Scientist: The target is bacterial large ribosomal subunit protein uL29.

Target sequence: MSKRQAFLERLRQMGDAELVQELENIYRELFNLRQQKAIGKGVVERSHRIRELRKNVARIKTLLRERELLRIGA

Starting binder: GKEEKAKEFAEIFVNLLKEGKAKKAFKAMLKVIKKYSKVPGIAQVRAVEAKFAYKEGDMEETKKIFEKIMENVDLEKLSKEEIEKLIDEVD

Folding the sequences together gives this model.
């Protein structure tokens, strides 16, 4: 199982409230990364981390949309 | 119609932000979502996104997100008076 699949499986086991809290934690980290004054060596790691966090936001949003579509009888 | 009502209700929350009452605005928004949203999970995500758009200084994006949230509430049951009541309950 890849790291991505393990992460997705962990997200699938979370309830909606936990997913929203995880999303807020992710946005908080993104905000902090954008406020950092990175010079030199930190820029590459920061950019990679930002990209990784954005992918996780998309994954959480997809899970919540799927759950709501099933709940409302779509 | 419904789009006009959604914009009207969203403006109530935008005005709270302009008054410097961001914590109250977002707490009241969550109350509206939990009681009246047809899609409460997605609406809560949008509230988090609006919170961080606001922190980044993007009021236009914040307003757009509030409008999207209000487009998916039960506008037949929600009124300005109920929104203001929920706002007053925050604290």
């Amino acid at each position: 199982m890849s790291k991505r699949q393990a992460f997705l499986e962990r997200l699938r086991q979370m309830g909606d409230a936990e997913l929203v809290q995880e999303l807020e934690n992710i946005y908080r980290e993104l905000f902090n990364l954008r406020q950092q004054k990175a010079i030199g060596k930190g820029v590459v790691e920061r950019s990679h981390r930002i990209r990784e966090l954005r992918k996780n936001v998309a994954r959480i949003k997809t899970l919540l949309r799927e759950r709501e579509l099933l709940r409302i009888g779509a | 119609g419904k789009e006009e009502k959604a914009k009207e209700f969203a403006e109530i929350f935008v005005n709270l932000l302009k008054e410097g009452k961001a914590k109250k605005a977002f707490k009241a928004m969550l109350k509206v979502i939990k009681k009246y949203s047809k899609v409460p999970g997605i609406a809560q995500v949008r509230a988090v996104e609006a919170k961080f758009a606001y922190k980044e200084g993007d009021m236009e994006e914040t307003k757009k997100i509030f409008e999207k949230i209000m487009e998916n509430v039960d506008l037949e049951k929600l009124s300005k008076e109920e929104i203001e009541k929920l706002i007053d309950e925050v604290d």

Colleague: All the structures and binding outcomes here are computed predictions, with no experimental measurements behind them.

Scientist: The first step makes V39L in a binder loop, with E49K and K55T in helix 3. How does it compare with the start?

Colleague: It is computed to be strongly unfavorable, so the start remains the reference, our best design so far. There, binder E49 hydrogen-bonds to target Y27 and forms a salt bridge with target K61. Lysine would put two positive charges together. That is a plausible cause, but the variant has no reliable pose and three substitutions share the result.

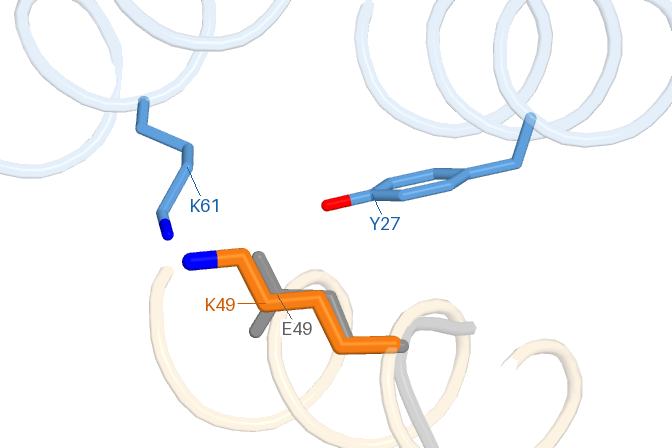
Binder E49K overlaid on the reference pose near target Y27 and K61, with the old side chain gray, the new one orange and target residues blue. Throughout, dashed lines are the polar contacts of just the one model drawn; only those that persist from model to model count as bonds in the text.

Scientist: What about E49D, K51A and F52Y, all in helix 3?

Colleague: That combination is computed to be very unfavorable. Its placement is uncertain, so only the old contacts guide us. Aspartate keeps the charge but may not reach target K61, alanine cannot keep binder K51's salt bridge to target E24, and tyrosine adds a hydroxyl where binder F52 lies against target Y27, R28 and F31.

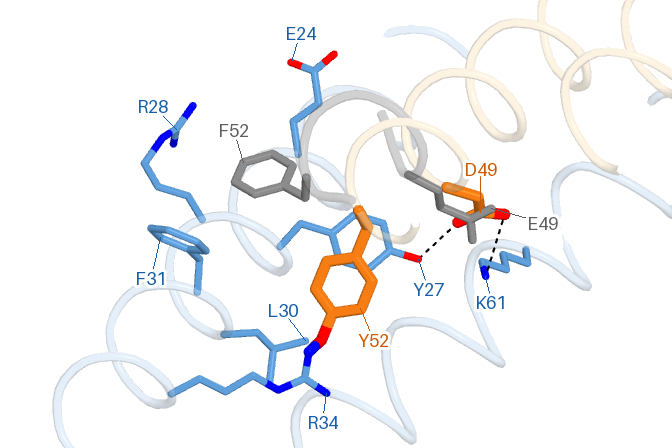
Binder F52Y and E49D, with target residues including Y27, R28, F31 and K61.

Scientist: And I42H, V48K, F52Y and E56W along that helix?

Colleague: Together they are computed to be strongly unfavorable, with no dependable docking. In the reference, binder I42 rests against target L64, R65 and E68, and binder V48 against target E24 and Y27. More polar side chains may suit those close contacts poorly, while tryptophan gives up binder E56's salt bridge to target R34.

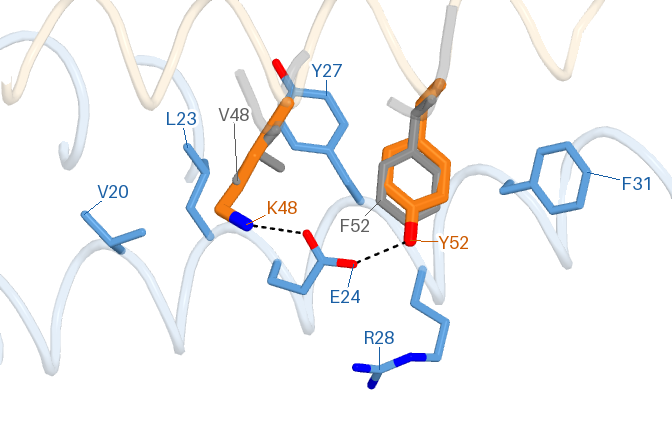
Binder F52Y and V48K beside target E24, Y27, R28 and F31.

Scientist: How does the binder fare with V39L, E49Q, K51W and E56K?

Colleague: This step is computed to be highly unfavorable. No clear pose emerges, but the substitutions remove or reverse the charges that paired with target K61, E24 and R34. Glutamine can still hydrogen-bond, yet cannot form a salt bridge, so lost charge complementarity is a reasonable suspect.

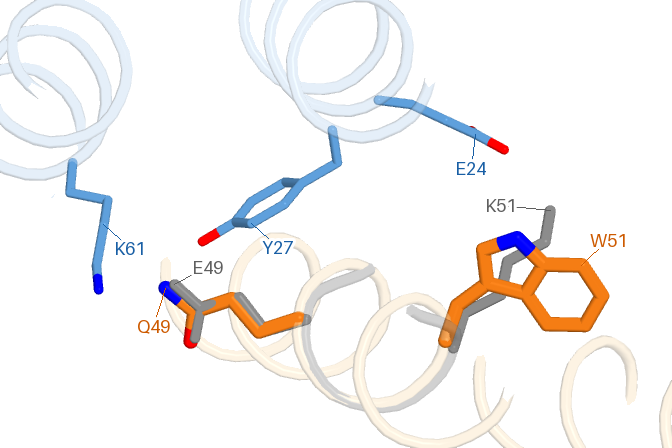
Binder E49Q and K51W overlaid on the reference pose, with target E24, Y27 and K61.

Scientist: Next come I42V, K55E and E56Y in helix 3. What happens?

Colleague: The set is computed to be unfavorable. The smaller binder V42 still touches target E68 but no longer reaches target L64 or R65. Binder E55 stays against target F31, while binder Y56 contacts target F31 and R34 without the former salt bridge. Either thinner packing or the missing charge pair could contribute.

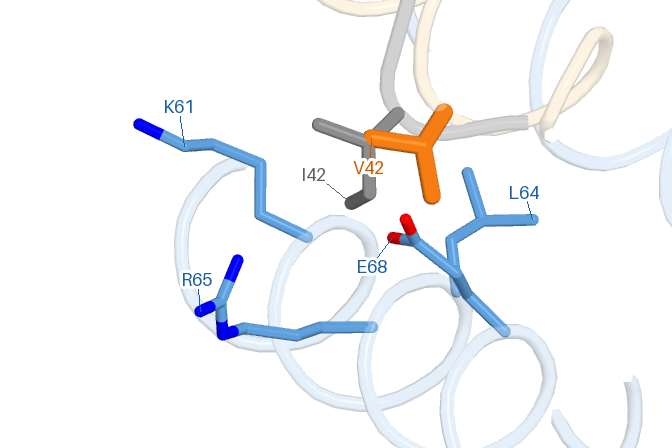
Binder I42V among target K61, L64, R65 and E68.

Scientist: Suppose the binder takes I42L, F52T and E56L instead?

Colleague: That is also computed to be unfavorable, and the new contacts cannot be assigned. Threonine offers much less surface than the ring of binder F52, which spans target Y27 to F31. Leucine also changes the branching at binder position 42 and, at 56, removes the charge facing target R34.

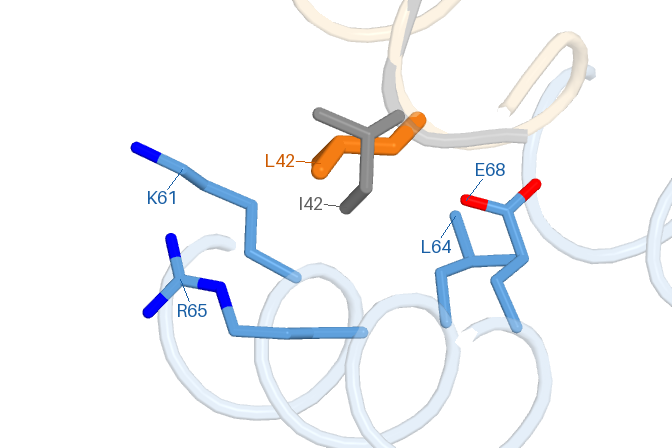
Binder I42L near target K61, L64, R65 and E68.

Scientist: What do Q44E, V48I and K55L in helix 3 do?

Colleague: Their effect is computed to be about neutral, so they are not kept. Each holds its old partners: binder E44 meets target V20, binder I48 meets target E24 and Y27, and binder L55 meets target F31. Binder I42 loses touch with target L64. Isoleucine preserves valine's branched, nonpolar character, and leucine may stand in for lysine's hydrocarbon stem.

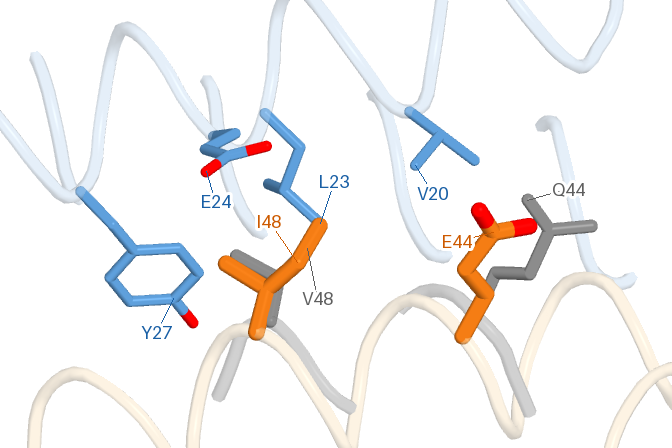
Binder V48I and Q44E with target V20, L23, E24 and Y27.

Scientist: And K38R in the loop, with V45L, E49D and E56M?

Colleague: This variant is computed to be markedly unfavorable and lacks a trustworthy pose. Binder K38 only grazed target I72, whereas binder V45 sat against target L23 and K61. Leucine's shape may fit there less well, and the remaining substitutions shorten or remove the acidic partners of target K61 and R34.

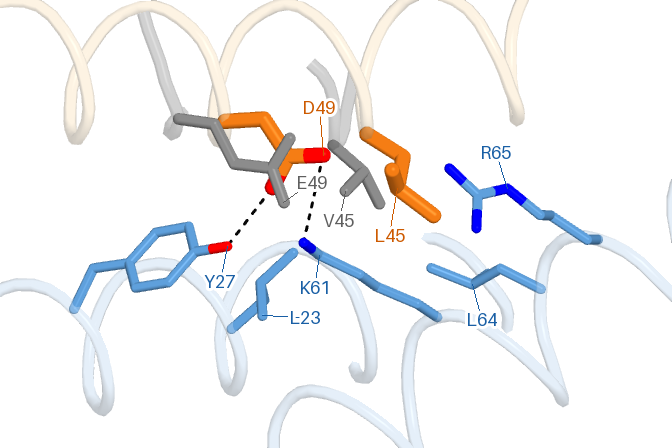
Binder V45L and E49D beside target L23, Y27, K61 and L64.

Scientist: What of V14I in helix 1 and Y36L in helix 2, plus K55L and E56A?

Colleague: They are computed to make little difference, and the reference stands. Binder positions 14 and 36 have no lasting target contact before or after. Binder L55 keeps the contact with target F31, but binder A56 merely brushes that ring and loses the salt bridge to target R34. That bridge therefore looks dispensable, at least in this combination.

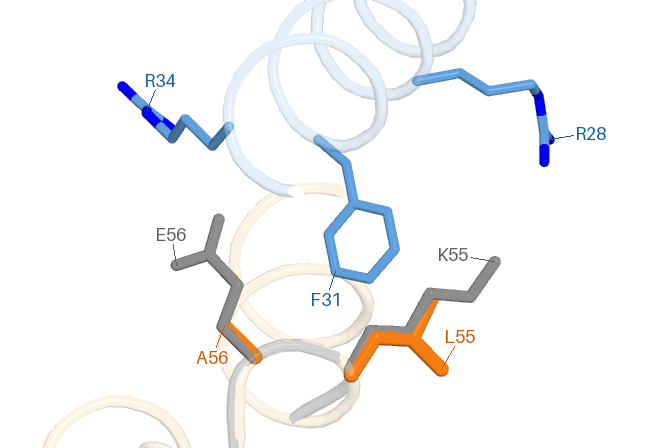
Binder E56A and K55L with target R28, F31 and R34.

Scientist: How about K55L alongside V48N and K51D?

Colleague: The trio is computed to be strongly unfavorable, with no settled placement. Since K55L appeared in both neutral steps, suspicion falls on its companions. Asparagine brings a polar amide where binder V48 lay against target Y27, and aspartate at binder position 51 could repel target E24, which lysine attracted.

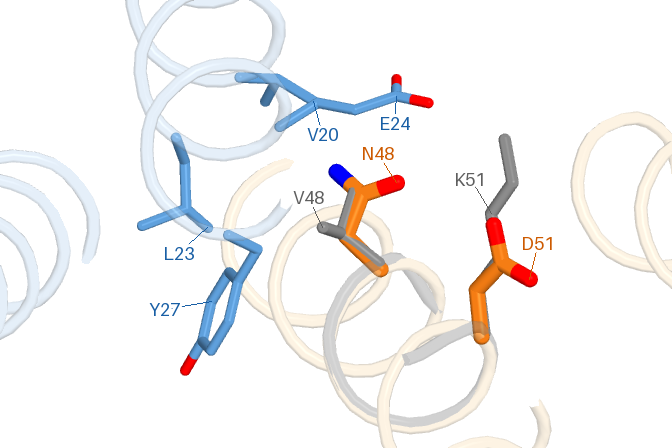
Binder V48N and K51D overlaid on the reference pose, with target V20, L23, E24 and Y27.

Scientist: What follows from G41R near the start of helix 3, with K51H and K55Y?

Colleague: The step is computed to be unfavorable. Binder G41 made a backbone hydrogen bond to target E68, but the variant's pose is too uncertain to say what arginine does. Histidine, shorter and mostly uncharged, would probably replace binder K51 poorly opposite target E24, and tyrosine adds bulk near target F31.

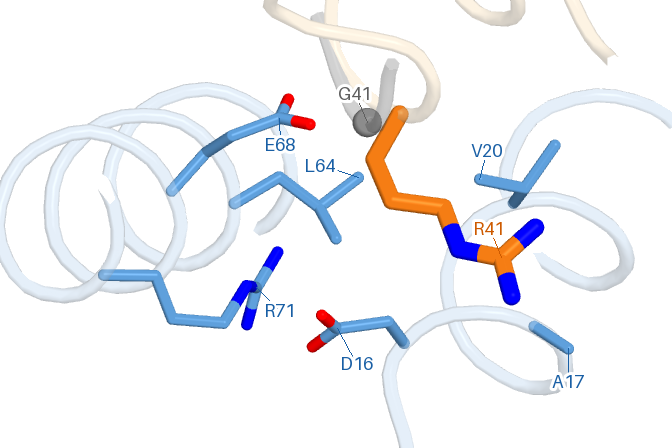
Binder G41R with target residues including D16, L64, E68 and R71.

Scientist: And V48N, E49D and F52N in the middle of that helix?

Colleague: Those are computed to be very unfavorable. All three original binder residues touch target Y27. Short polar replacements would probably leave its ring poorly covered, though there is no reliable model of the new contacts.

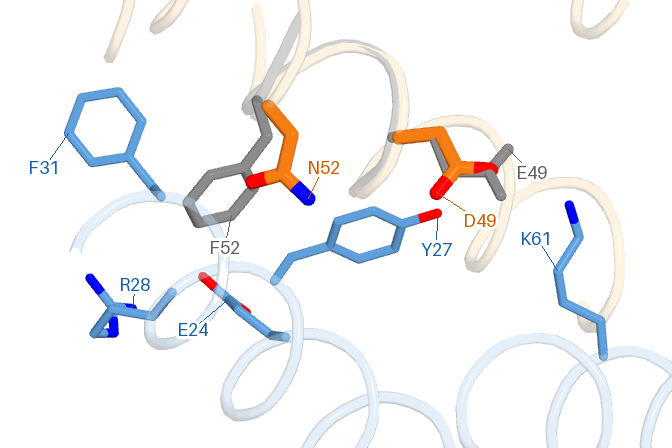
Binder E49D and F52N overlaid on the reference pose near target Y27, F31 and K61.

Scientist: What is predicted for V48A, E49Q and K51R?

Colleague: The change is computed to be heavily unfavorable, and the docking is unresolved. Arginine keeps a positive charge for target E24, but alanine offers less surface to target Y27 and glutamine removes the charge facing target K61. Every substitution of binder E49 so far has accompanied a large drop, though never alone.

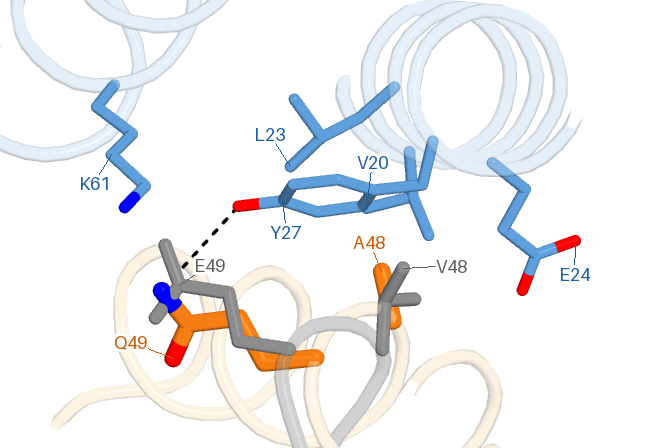
Binder E49Q and V48A near target L23, E24, Y27 and K61.

Scientist: How do V39S in the loop and G41L and A43G in helix 3 compare?

Colleague: They are computed to be strongly favorable, and this design becomes the reference. Binder L41 keeps the backbone hydrogen bond to target E68 and adds packing against target D16 and E68. Binder S39 touches target E68 as valine did, and binder position 43 still has no steady contact. Binder I42 loses its contact with target L64 and its backbone hydrogen bond to target E68. Leucine covering surface that glycine left bare is the likeliest explanation, though the three substitutions are not separated.

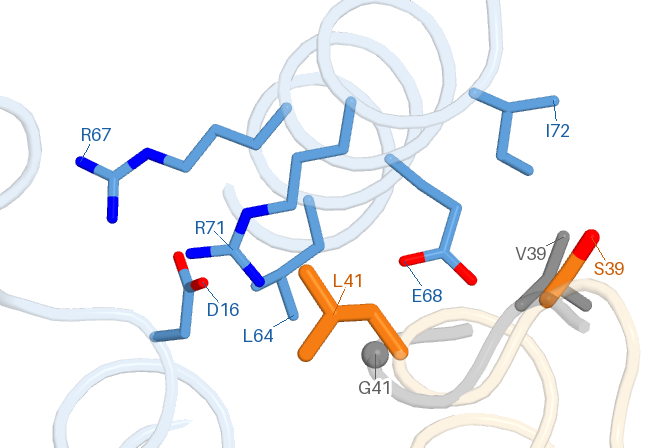
Binder G41L and V39S with target D16, L64, E68 and their neighbors.

Scientist: From that reference, what do L41F, E49D and F52G give?

Colleague: The result is computed to be strongly unfavorable, without a credible pose. Phenylalanine may be too bulky between target D16 and E68. Equally, aspartate shortens the reach toward target K61, and glycine removes the ring lying against target E24, Y27, R28 and F31 while tending to loosen the helix.

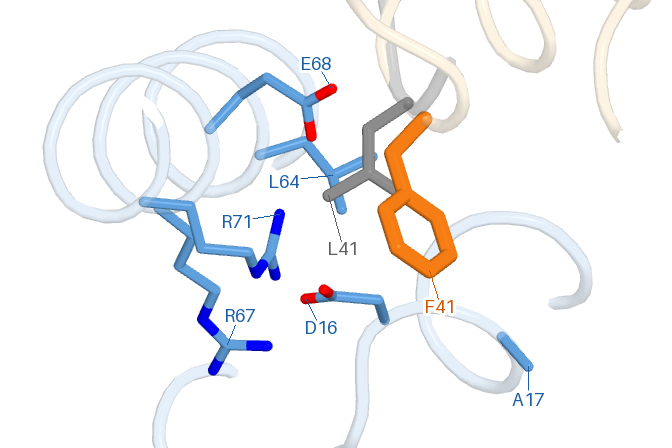
Binder L41F beside target D16, L64, R67 and E68.

Scientist: And K38P in the loop, with I42L, Q44N and V45D?

Colleague: This set is computed to be highly unfavorable. The binder cannot be placed with confidence, but aspartate would bring a charge to where binder V45 meets nonpolar target L23, a cost that nearby target K61 may not repay. Proline restricts the loop, and the other substitutions could disturb contacts with target E68 and V20.

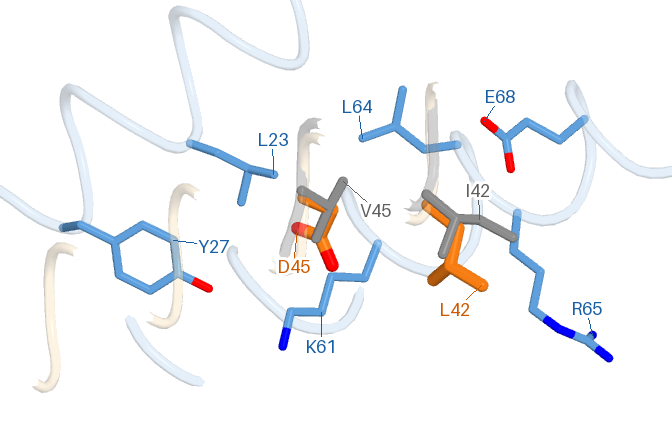
Binder V45D and I42L among target L23, K61, L64 and E68.

Scientist: What about S39V and E76K in loops, with V45I and K55L in helix 3?

Colleague: That step is computed to be favorable, and all four substitutions enter the reference. Binder I45 retains target L23 and K61 and also reaches target L64, so its extra carbon may fill the site better, although no variant isolates it. Binder V39 and L55 maintain contact with target E68 and F31 respectively, and binder position 76 has no persistent contact either way. Binder I42 regains its backbone hydrogen bond to target E68, while binder E49 loses its hydrogen bond to target Y27.

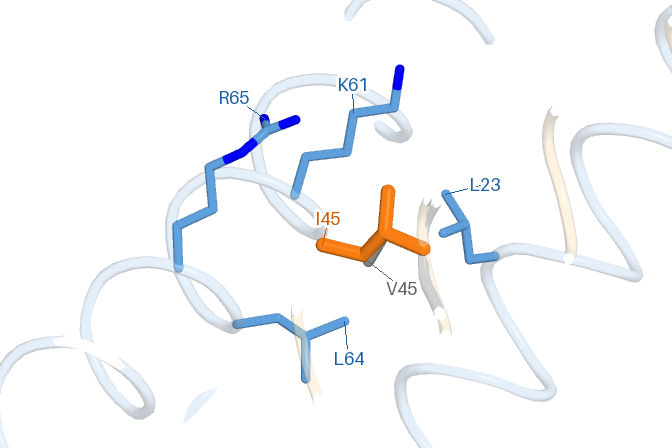
Binder V45I with target L23, K61, L64 and R65.

Scientist: How does that design respond to L41F, I42L, F52I and E56L?

Colleague: The combination is computed to be very unfavorable and is not kept. Its pose is uncertain. In the reference, binder L41 fits against target D16, L64 and E68, and both it and binder I42 bond to target E68 through their backbones. Reshaping that pair, while removing binder F52's ring and E56's charge, may disturb both ends of the interface.

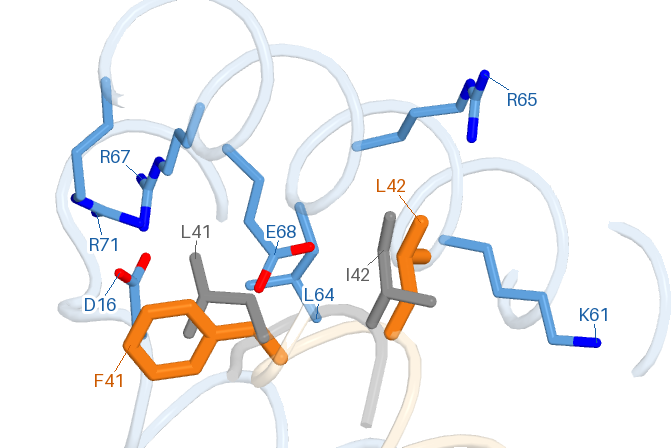
Binder L41F and I42L near target D16, L64, R65 and E68.

Scientist: Which design is best overall?

Colleague: The one carrying G41L, A43G, V45I, K55L and E76K, with position 39 back to valine. Relative to the start it is computed to be strongly favorable, and its interface is confidently predicted.

Final binder: GKEEKAKEFAEIFVNLLKEGKAKKAFKAMLKVIKKYSKVPLIGQIRAVEAKFAYLEGDMEETKKIFEKIMENVDLKKLSKEEIEKLIDEVD

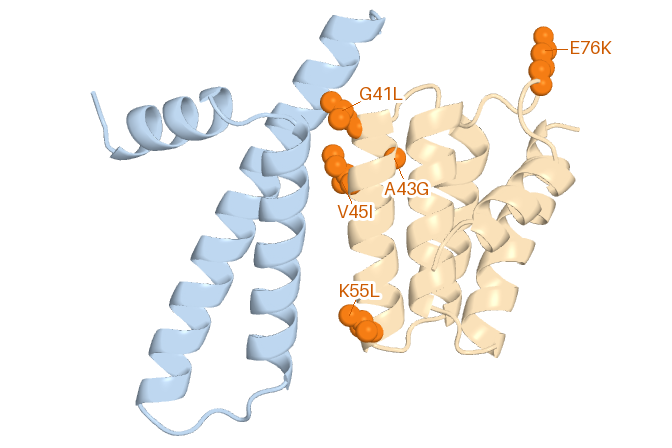
The final complex, with the target pale blue, the binder pale orange and side chains that differ from the start as orange spheres.

Scientist: So what does this target want from a binder?

Colleague: The predictions favor a helix with closely fitting nonpolar side chains and matching charges alongside. On the binder, that means leucine at 41 against target D16, L64 and E68, isoleucine at 42, and backbone hydrogen bonds from both to target E68. They also favor isoleucine at 45 against target L23, K61 and L64, valine or isoleucine at 48 against target Y27, and phenylalanine at 52 across target Y27, R28 and F31. Binder E49 and K51 supply opposite charges for target K61 and E24.

Binder positions 44, 55 and 56 look more forgiving, accepting glutamate, leucine and alanine respectively. The predictions disfavor designs that shorten, neutralize or reverse binder E49, replace I42, K51 or F52, put aspartate at 45, make 48 tiny or polar, or bring phenylalanine or arginine to 41. Because substitutions always came in groups, each of these preferences remains an inference.